Target, a PTS EIIA type-4 domain-containing protein from Megamonas (possibly one domain of a longer chain): MNKFFIKMQNIYGGCKMKFLLITHGNLAEGLLHSAKMLIGELKEVDFISFKETMGNEDLELLITNYINDNQSKELLIFTDILGGTPFNLSTLAAFEKNNIAILYGINLPTFIECYMNKDILTLDKMKKHILENASQTIGISDL
Binder, an 83-residue minibinder, as it stood at the start: NDDDDDDEDDEKTLRAVESIAAILKLIQALGPGIVDKDSTKLLLRRFRKILKRISKEIPKNEMIKERIKIIQKRIDKLEKILQ

Modelled complex:
Amino acid sequence: MNKFFIKMQNIYGGCKMKFLLITHGNLAEGLLHSAKMLIGELKEVDFISFKETMGNEDLELLITNYINDNQSKELLIFTDILGGTPFNLSTLAAFEKNNIAILYGINLPTFIECYMNKDILTLDKMKKHILENASQTIGISDL
Amino acid sequence: NDDDDDDEDDEKTLRAVESIAAILKLIQALGPGIVDKDSTKLLLRRFRKILKRISKEIPKNEMIKERIKIIQKRIDKLEKILQ
């Protein structure tokens, strides 16, 4: 059978996924410093610090410019807290864009897990992976 | 075909409407003491504009219209709480 729809579903090619961390204050920079200590040089990872001196318009412009500069790539935006300005403005800037996902409640183990799968998973599979593993990133040790 | 195009547009529209609903549910669960008031009000205003546009552009689907009305009422409630 000479069929053209033999699916090449295992080919994930072309676009690298980019990570953008957006947090209040220095949390993103500190998290990335810790990640570098644990797993070395990070590629295709950027951050924006939402400083007290910034207004909503300042942050919105930075996010919009970043998204516009990366339109051909899948983008995962990590934010610190649900309902915070980084989350709210990222949500507005990314709304209805299929190539962008937004995580809230970033922590170091979640970031590292995402990074280790960055070149393996598509954005859609990454979202499922995050949700499946989120409850394992915070716990109380039973001694 | 008209039927095929209408079904795809309705599907995309419903996904956008349900995305708004999911985000509002998350924000409502946190409450007014945790969310950033100013940027949350901006988010709600933008979602209201999107829903009004959708309601004008897709008059045929009564299920989506009813869903939009429910979500608009949720936005109204959240705006009052953020006052």

Proteins of this family take part in bacterial sugar uptake. The site comprised a strand residue, His24; two helix residues, Asn56 and Glu60; the loop Leu82-Gly83-Gly84; the helix from Thr85 to Leu92; and the loop residues Phe95 and Glu96. It was thus a greasy surface edged by polar groups and two acids. The starting binder covered it with helix 1, helix 2 and the loop between them. Its Leu26 and Leu30 lay against the target's Leu82, its Ile20, Phe47 and Ile50 against Phe95, and its Leu42, Leu43 and Arg46 against Leu92. Its Asp36, Ser39 and Thr40 hydrogen-bonded around Thr85 and Asn88, and its Arg53 paired with Glu96. All structures and binding outcomes described here were computed, not measured, and may be mistaken.

The first design carried one swap, I20M, in helix 1. It appeared beneficial to binding, by prediction, and became the current lead. Both Ile20 and its replacement Met20 touched the target's Phe95. Elsewhere, binder Ile23 gained contacts with Thr91 and Phe95, while Arg53 lost its salt bridge to Glu96. The added apolar contact possibly outweighed the lost charge pair.

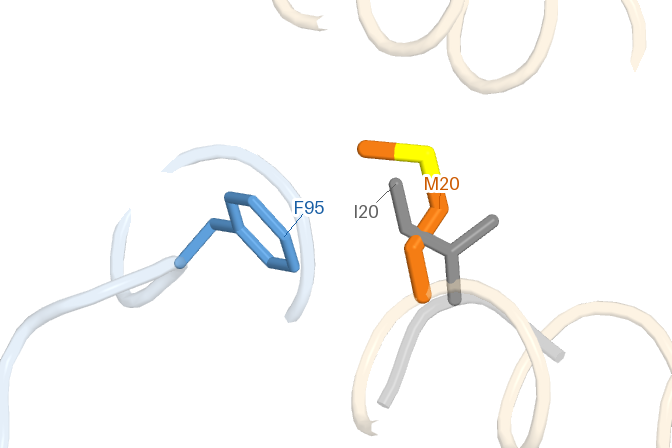
Close-up of I20M beside the target's Phe95, with the old side chain in gray, the new one in orange and the target in blue. Only one of the repeated predictions is pictured each time, with dashes for its possible hydrogen bonds; the text follows the consensus of the predictions, so the two can differ.

The next design combined I23V in helix 1 with L42Q and F47H in helix 2. With these swaps, the predicted hold of the binder on the target loosened greatly, and the current lead stood. Ile23 had met the target's Thr91 and Phe95, Leu42 had met Leu92, and Phe47 had met both Leu92 and Phe95. The model placed none of the replacements reliably. Putting polar groups against apolar residues was a likely cost, though the three effects could not be separated.

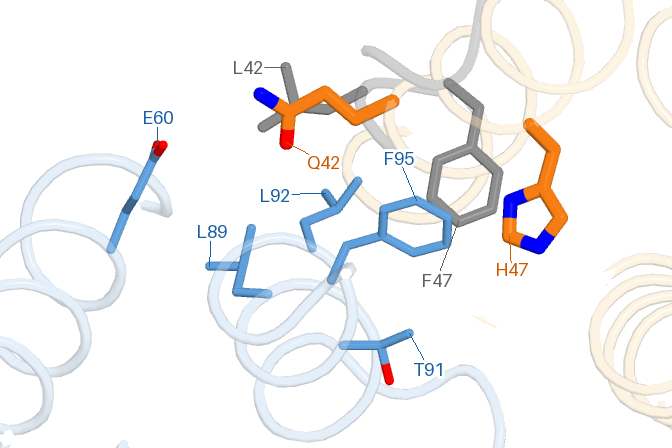
Close-up of L42Q and F47H near the target's Glu60, Leu89, Thr91, Leu92 and Phe95.

D38T and L42V, both in helix 2, came next. Relative to the current lead, they made the binder a poorer binder of the target in the prediction, so neither was kept. Asp38 had made only marginal contact with the target's Asn56, whereas Leu42 had rested on Leu92. No dependable pose emerged for the pair. Valine is smaller than leucine and may have filled the space less well, but the share of each swap was unknown.

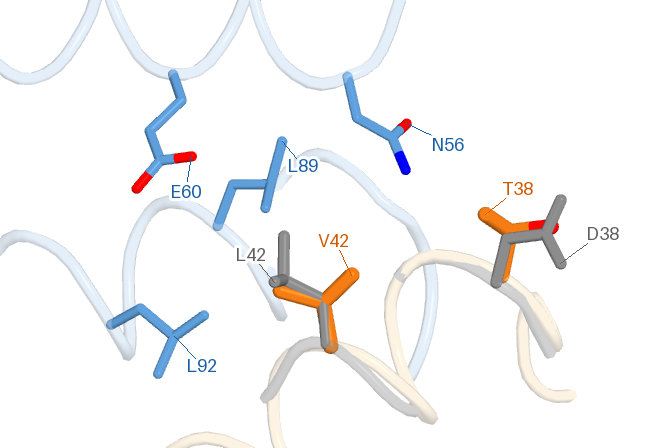
Close-up of L42V and D38T near the target's Asn56, Glu60, Leu89 and Leu92.

Another design joined A16R in helix 1 to L42N and L43V in helix 2. The swaps likely made the binder, relative to the current lead, a much looser binder by computation, and they were dropped. Ala16 had sat against the target's Glu96, Leu42 against Leu92, and Leu43 against Asn88, Thr91 and Leu92. The modelled interface was no longer trustworthy. A polar asparagine facing Leu92 was one plausible fault among the three changes.

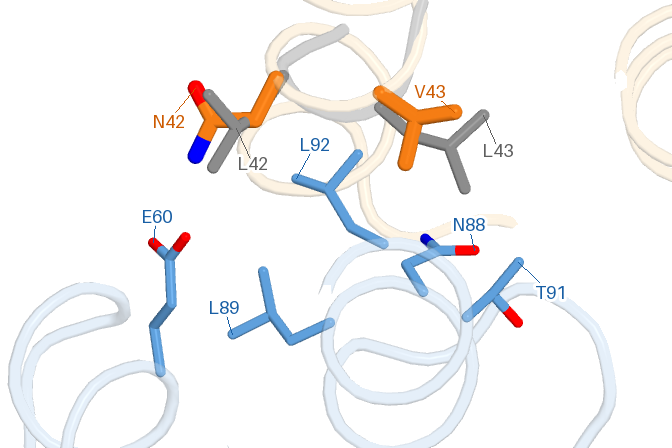
Close-up of L43V and L42N near the target's Glu60, Asn88, Leu89, Thr91 and Leu92.

D36F, in the loop, was paired with F47R in helix 2. Edited this way, the binder was predicted to bind the target far less strongly, and the current lead was retained. Asp36 had shared a backbone-to-backbone hydrogen bond with the target's Gly83, touched Gly84 and hydrogen-bonded to Thr85; Phe47 had covered Leu92 and Phe95. Neither new residue could be positioned with confidence. Phenylalanine's side chain cannot hydrogen-bond to Thr85 as aspartate's did, and arginine brought charge to an apolar patch, so either could have contributed.

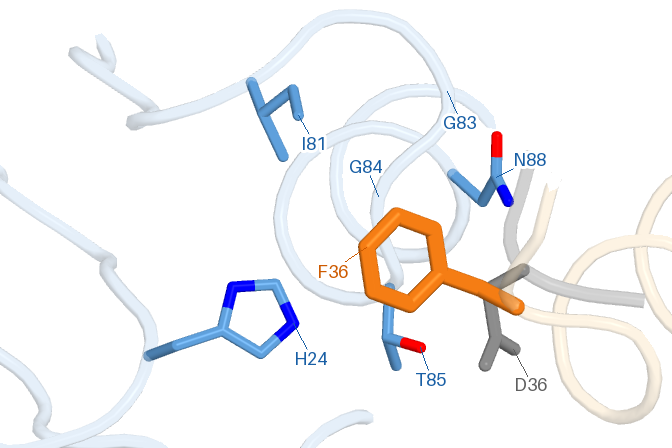
Close-up of D36F near the target's His24, Ile81, Gly83, Gly84, Thr85 and Asn88.

T40R was tried alone in helix 2. It was predicted to render the binder, relative to the current lead, far less potent at binding the target, and it was discarded. Thr40 had hydrogen-bonded to the target's Asn88, and with arginine the model lost its reliable placement. Here a single swap accounted for the whole result; the much larger, charged side chain probably did not fit where the small threonine had.

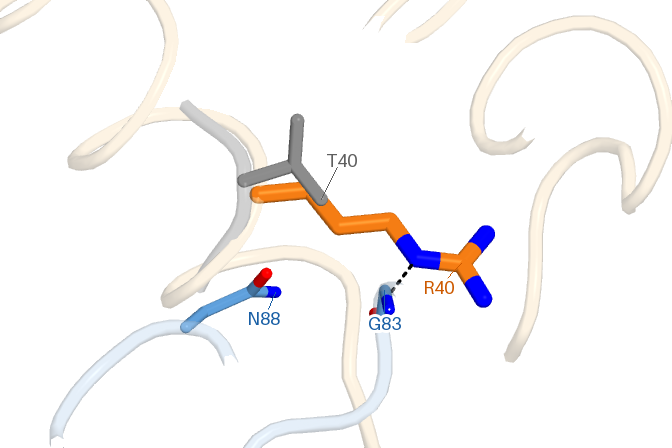
Close-up of T40R near the target's Gly83 and Asn88.

A16W in helix 1 was then combined with R46G and F47P in helix 2. Together they appeared strongly detrimental to predicted binding, and the current lead was unchanged. Ala16 had touched the target's Glu96, Arg46 had paired with Glu60 while lying on Leu92, and Phe47 had covered Leu92 and Phe95. All three replacements lacked a credible pose. Proline tends to disrupt helices and glycine to loosen them, a likely but unisolated cause.

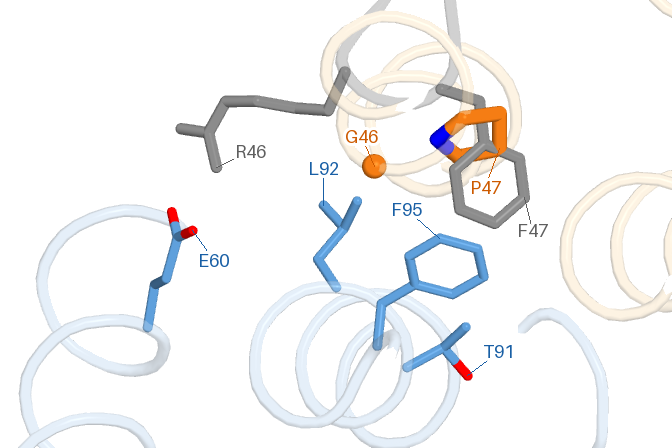
R46G and F47P laid onto the earlier design's pose, with the target's Glu60, Thr91, Leu92 and Phe95.

R46L and F47Q altered the same stretch of helix 2. With them, the modelled hold on the target loosened severely, and neither went forward. Arg46 had joined a salt bridge to the target's Glu60 with contact on Leu92, and leucine could supply only the apolar half of that role. Glutamine, meanwhile, put a polar group where Phe47 had met Leu92 and Phe95. The resulting interface was poorly defined, and the two losses remained entangled.

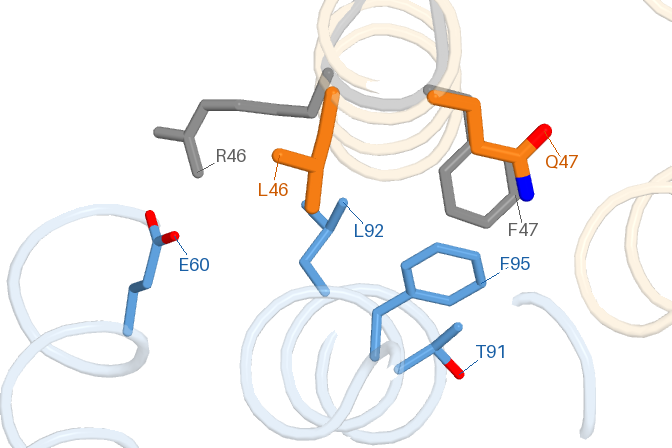
R46L and F47Q laid onto the earlier design's pose, with the target's Glu60, Thr91, Leu92 and Phe95.

L42I was a lone swap in helix 2. Relative to the current lead, it made the binder a roughly equivalent binder of the target, as predicted, and it was not carried forward. Leu42 had rested on the target's Leu92, whereas Ile42 lay against Asn56. Binder Arg53 also regained its salt bridge to Glu96. Leucine and isoleucine are alike in size and greasiness, which may be why the shift cost little.

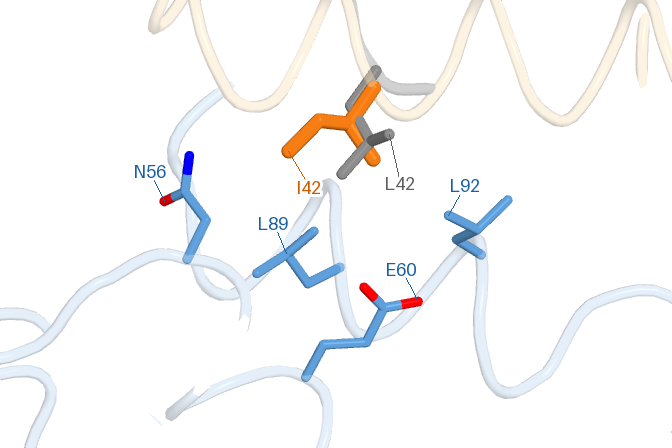
Close-up of L42I near the target's Asn56, Glu60, Leu89 and Leu92.

Three helix 2 swaps followed together: S39Y, T40S and R46V. They likely made the binder, relative to the current lead, a far looser binder in the model, and the lead was kept. Ser39 had hydrogen-bonded to the target's Thr85 and Asn88, Thr40 to Asn88, and Arg46 had bridged to Glu60. None of these contacts could be confirmed afterwards. Tyrosine's bulk and valine's lack of charge were both plausible problems, while serine at least kept a hydroxyl.

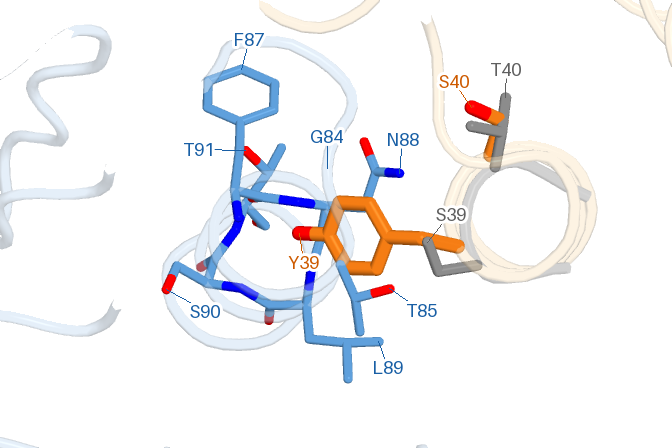
S39Y and T40S laid onto the earlier design's pose, with the target's Gly84, Thr85, Phe87, Asn88, Leu89, Ser90 and Thr91.

L30E in helix 1, V35I in the loop and R46L in helix 2 made up the next design. So edited, the binder was expected to bind the target far less strongly, and the swaps were set aside. Leu30 had lain on the target's Leu82, Val35 on Gly83, and Arg46 on Leu92 with a charge pair to Glu60. The new arrangement was not resolved with any certainty. Glutamate's charge against Leu82 and the loss of arginine's were both likely costs.

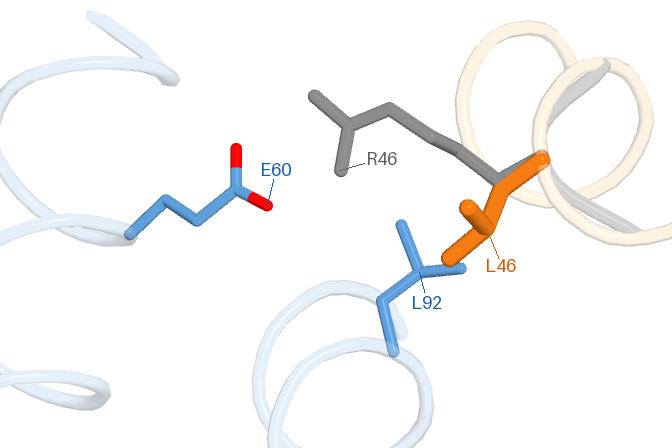
R46L laid onto the earlier design's pose, with the target's Glu60 and Leu92.

D36E in the loop was coupled with S55I in helix 2. The pair was predicted to render the binder, relative to the current lead, more potent at binding the target, and both swaps were carried forward. Glu36 kept the backbone pairing with the target's Gly83 and the bond to Thr85, and added hydrogen bonds to His24 and to the backbone of Thr85. Position 55 had no steady target contact before or after. Glutamate's longer acidic side chain probably helped it reach His24. Binder Arg53 also regained Glu96, so the gain was not traceable to one swap.

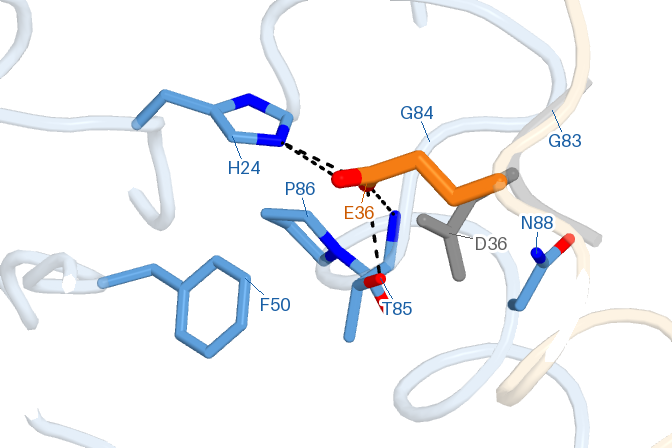
Close-up of D36E near the target's His24, Phe50, Gly83, Gly84, Thr85, Pro86 and Asn88.

R46Q and R53F, both in helix 2, were tested on this new lead. They appeared strongly detrimental to binding in the prediction, and were rejected. Gln46 still touched the target's Leu92 but no longer paired with Glu60, and Phe53 made no steady contact where Arg53 had paired with Glu96. Both swaps removed a positive charge facing an acid, which probably explained the loss, though not how it was divided.

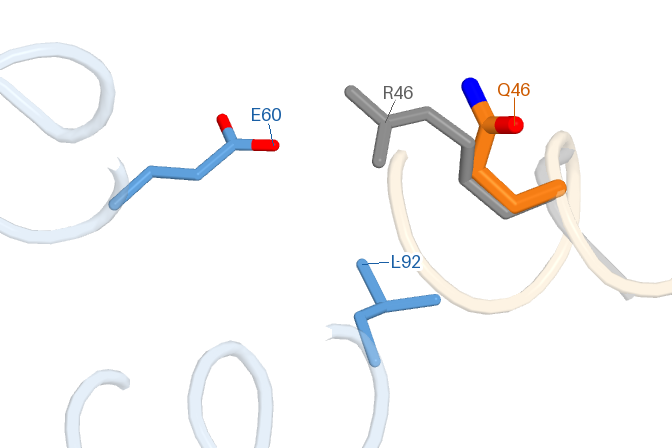
Close-up of R46Q near the target's Glu60 and Leu92.

A16I in helix 1 and S39V in helix 2 came as a pair. With them, the computed hold on the target loosened greatly, leaving the current lead in place. Ala16 had been in contact with the target's Glu96, and Ser39 had hydrogen-bonded to Thr85 and Asn88. The pose became unreliable. Valine's side chain cannot form hydrogen bonds, a probable part of the loss, but isoleucine's bulk at position 16 could not be excluded.

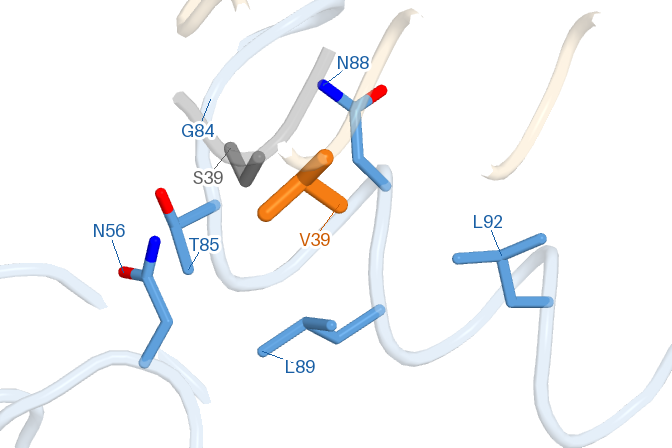
Close-up of S39V near the target's Asn56, Gly84, Thr85, Asn88, Leu89 and Leu92.

L43E stood alone in helix 2. Relative to the current lead, it made the binder a far poorer predicted binder of the target, and it was not kept. Leu43 had touched the target's Asn88, Thr91 and Leu92; Glu43 kept Asn88 and Leu92 but lost Thr91. In helix 1, Ala16, Met20 and Ile23 also lost contacts, while Ser19 and Leu26 gained some. A negative charge in this mostly apolar contact was the likely fault.

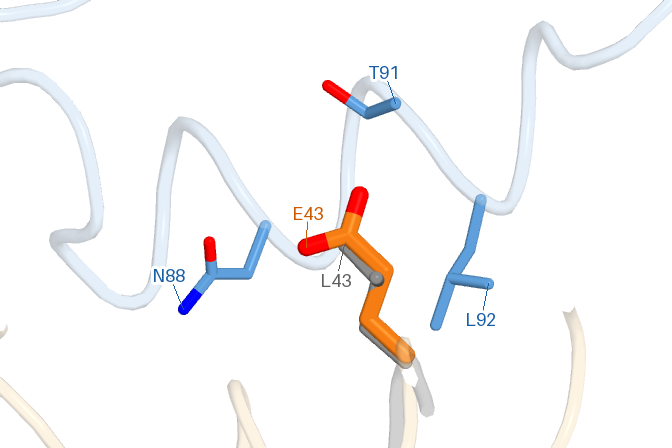
Close-up of L43E near the target's Asn88, Thr91 and Leu92.

L26A in helix 1 was combined with I34R in the loop. The swaps likely made the binder, relative to the current lead, a tighter binder by prediction, and both were adopted. Leu26 had touched the target's Leu82 and Tyr104; Ala26 kept only Leu82. Arg34 grazed Leu82, where Ile34 had made no steady contact. Binder Ile23 gained Phe87, while Leu43 lost Asn88. The contacts did not clearly explain the improvement, nor show which swap brought it.

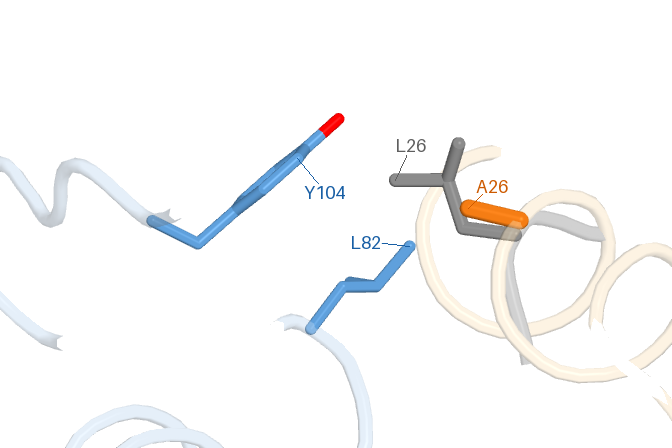
Close-up of L26A near the target's Leu82 and Tyr104.

I23V in helix 1 was next joined to F47L in helix 2. Edited this way, the binder was predicted to bind the target less strongly, and the current lead held. Val23 kept the target's Phe87 and added Thr91, but Leu47 lost the contact Phe47 had made with Phe95. Binder Leu42 also lost Leu92. The missing aromatic ring at position 47 was the more probable cause, though the swaps were not tested apart.

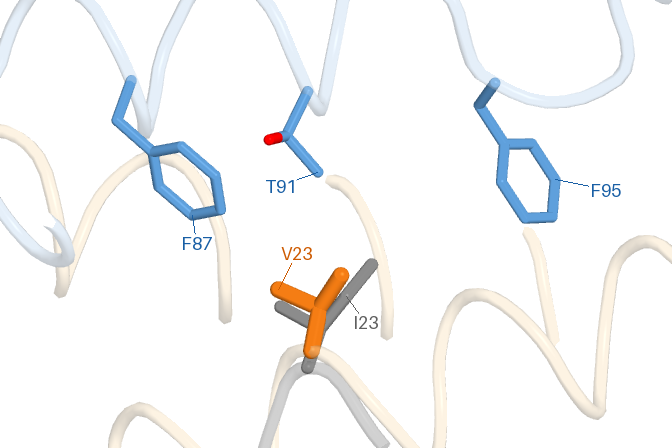
Close-up of I23V near the target's Phe87, Thr91 and Phe95.

K12A in helix 1, I54K in helix 2 and I71T in helix 3 formed another combined design. They were predicted to render the binder, relative to the current lead, more potent at binding the target, and all three were carried forward. Lys54 formed a salt bridge with the target's Glu96, where Ile54 had made no steady contact. Positions 12 and 71 touched nothing steadily before or after. The new pairing of opposite charges was the likeliest contributor, but the others were not ruled out.

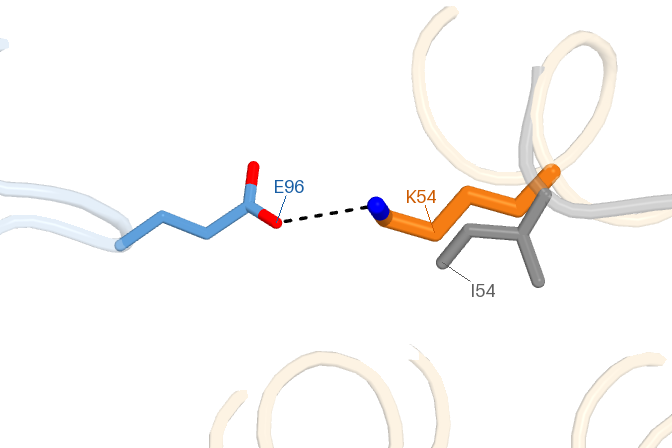
Close-up of I54K near the target's Glu96.

This design was the overall best, predicted to bind far better than the starting binder, with a confidently modelled interface: NDDDDDDEDDEATLRAVESMAAILKAIQALGPGRVEKDSTKLLLRRFRKILKRKIKEIPKNEMIKERIKITQKRIDKLEKILQ

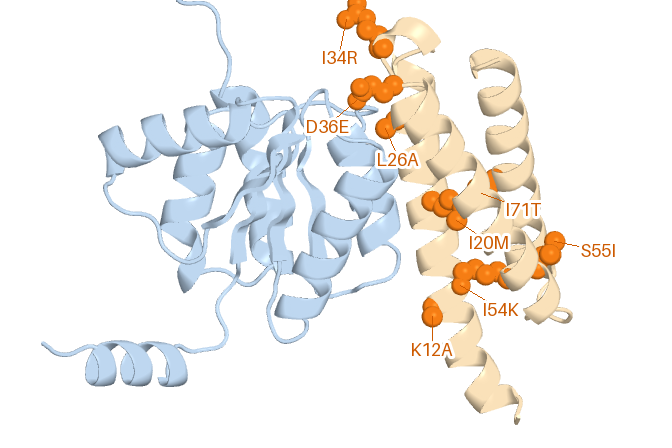
The whole final complex, with the target in pale blue, the binder in pale orange and the side chains that differ from the start as orange spheres.

Taken together, the predictions favored a binder whose helix 2 set an apolar face on the target's Leu92 and Phe95. Position 43 wanted an apolar side chain, since glutamate alone was very costly there. Position 42 accepted leucine or isoleucine about equally, while smaller or polar replacements appeared only in weaker combinations. Phenylalanine at 47 was favored, as every design that replaced it fell back, always alongside other swaps. In helix 1, methionine at 20 suited Phe95, and alanine at 26 was tolerated against Leu82.

The polar rim called for matched partners. Glutamate at 36 served His24, Gly83 and Thr85; threonine at 40 served Asn88, and arginine there was strongly disfavored. Serine at 39 was probably best left alone, as was arginine at 46, which faced Glu60 and Leu92 together. A positive charge near Glu96, such as lysine at 54, also looked useful. The predictions advised against placing charge on the apolar patch, removing positive charges that face the target's acids, and crowding position 16, where arginine, tryptophan and isoleucine all featured in much weaker designs. Where swaps came together, these lessons remain tentative.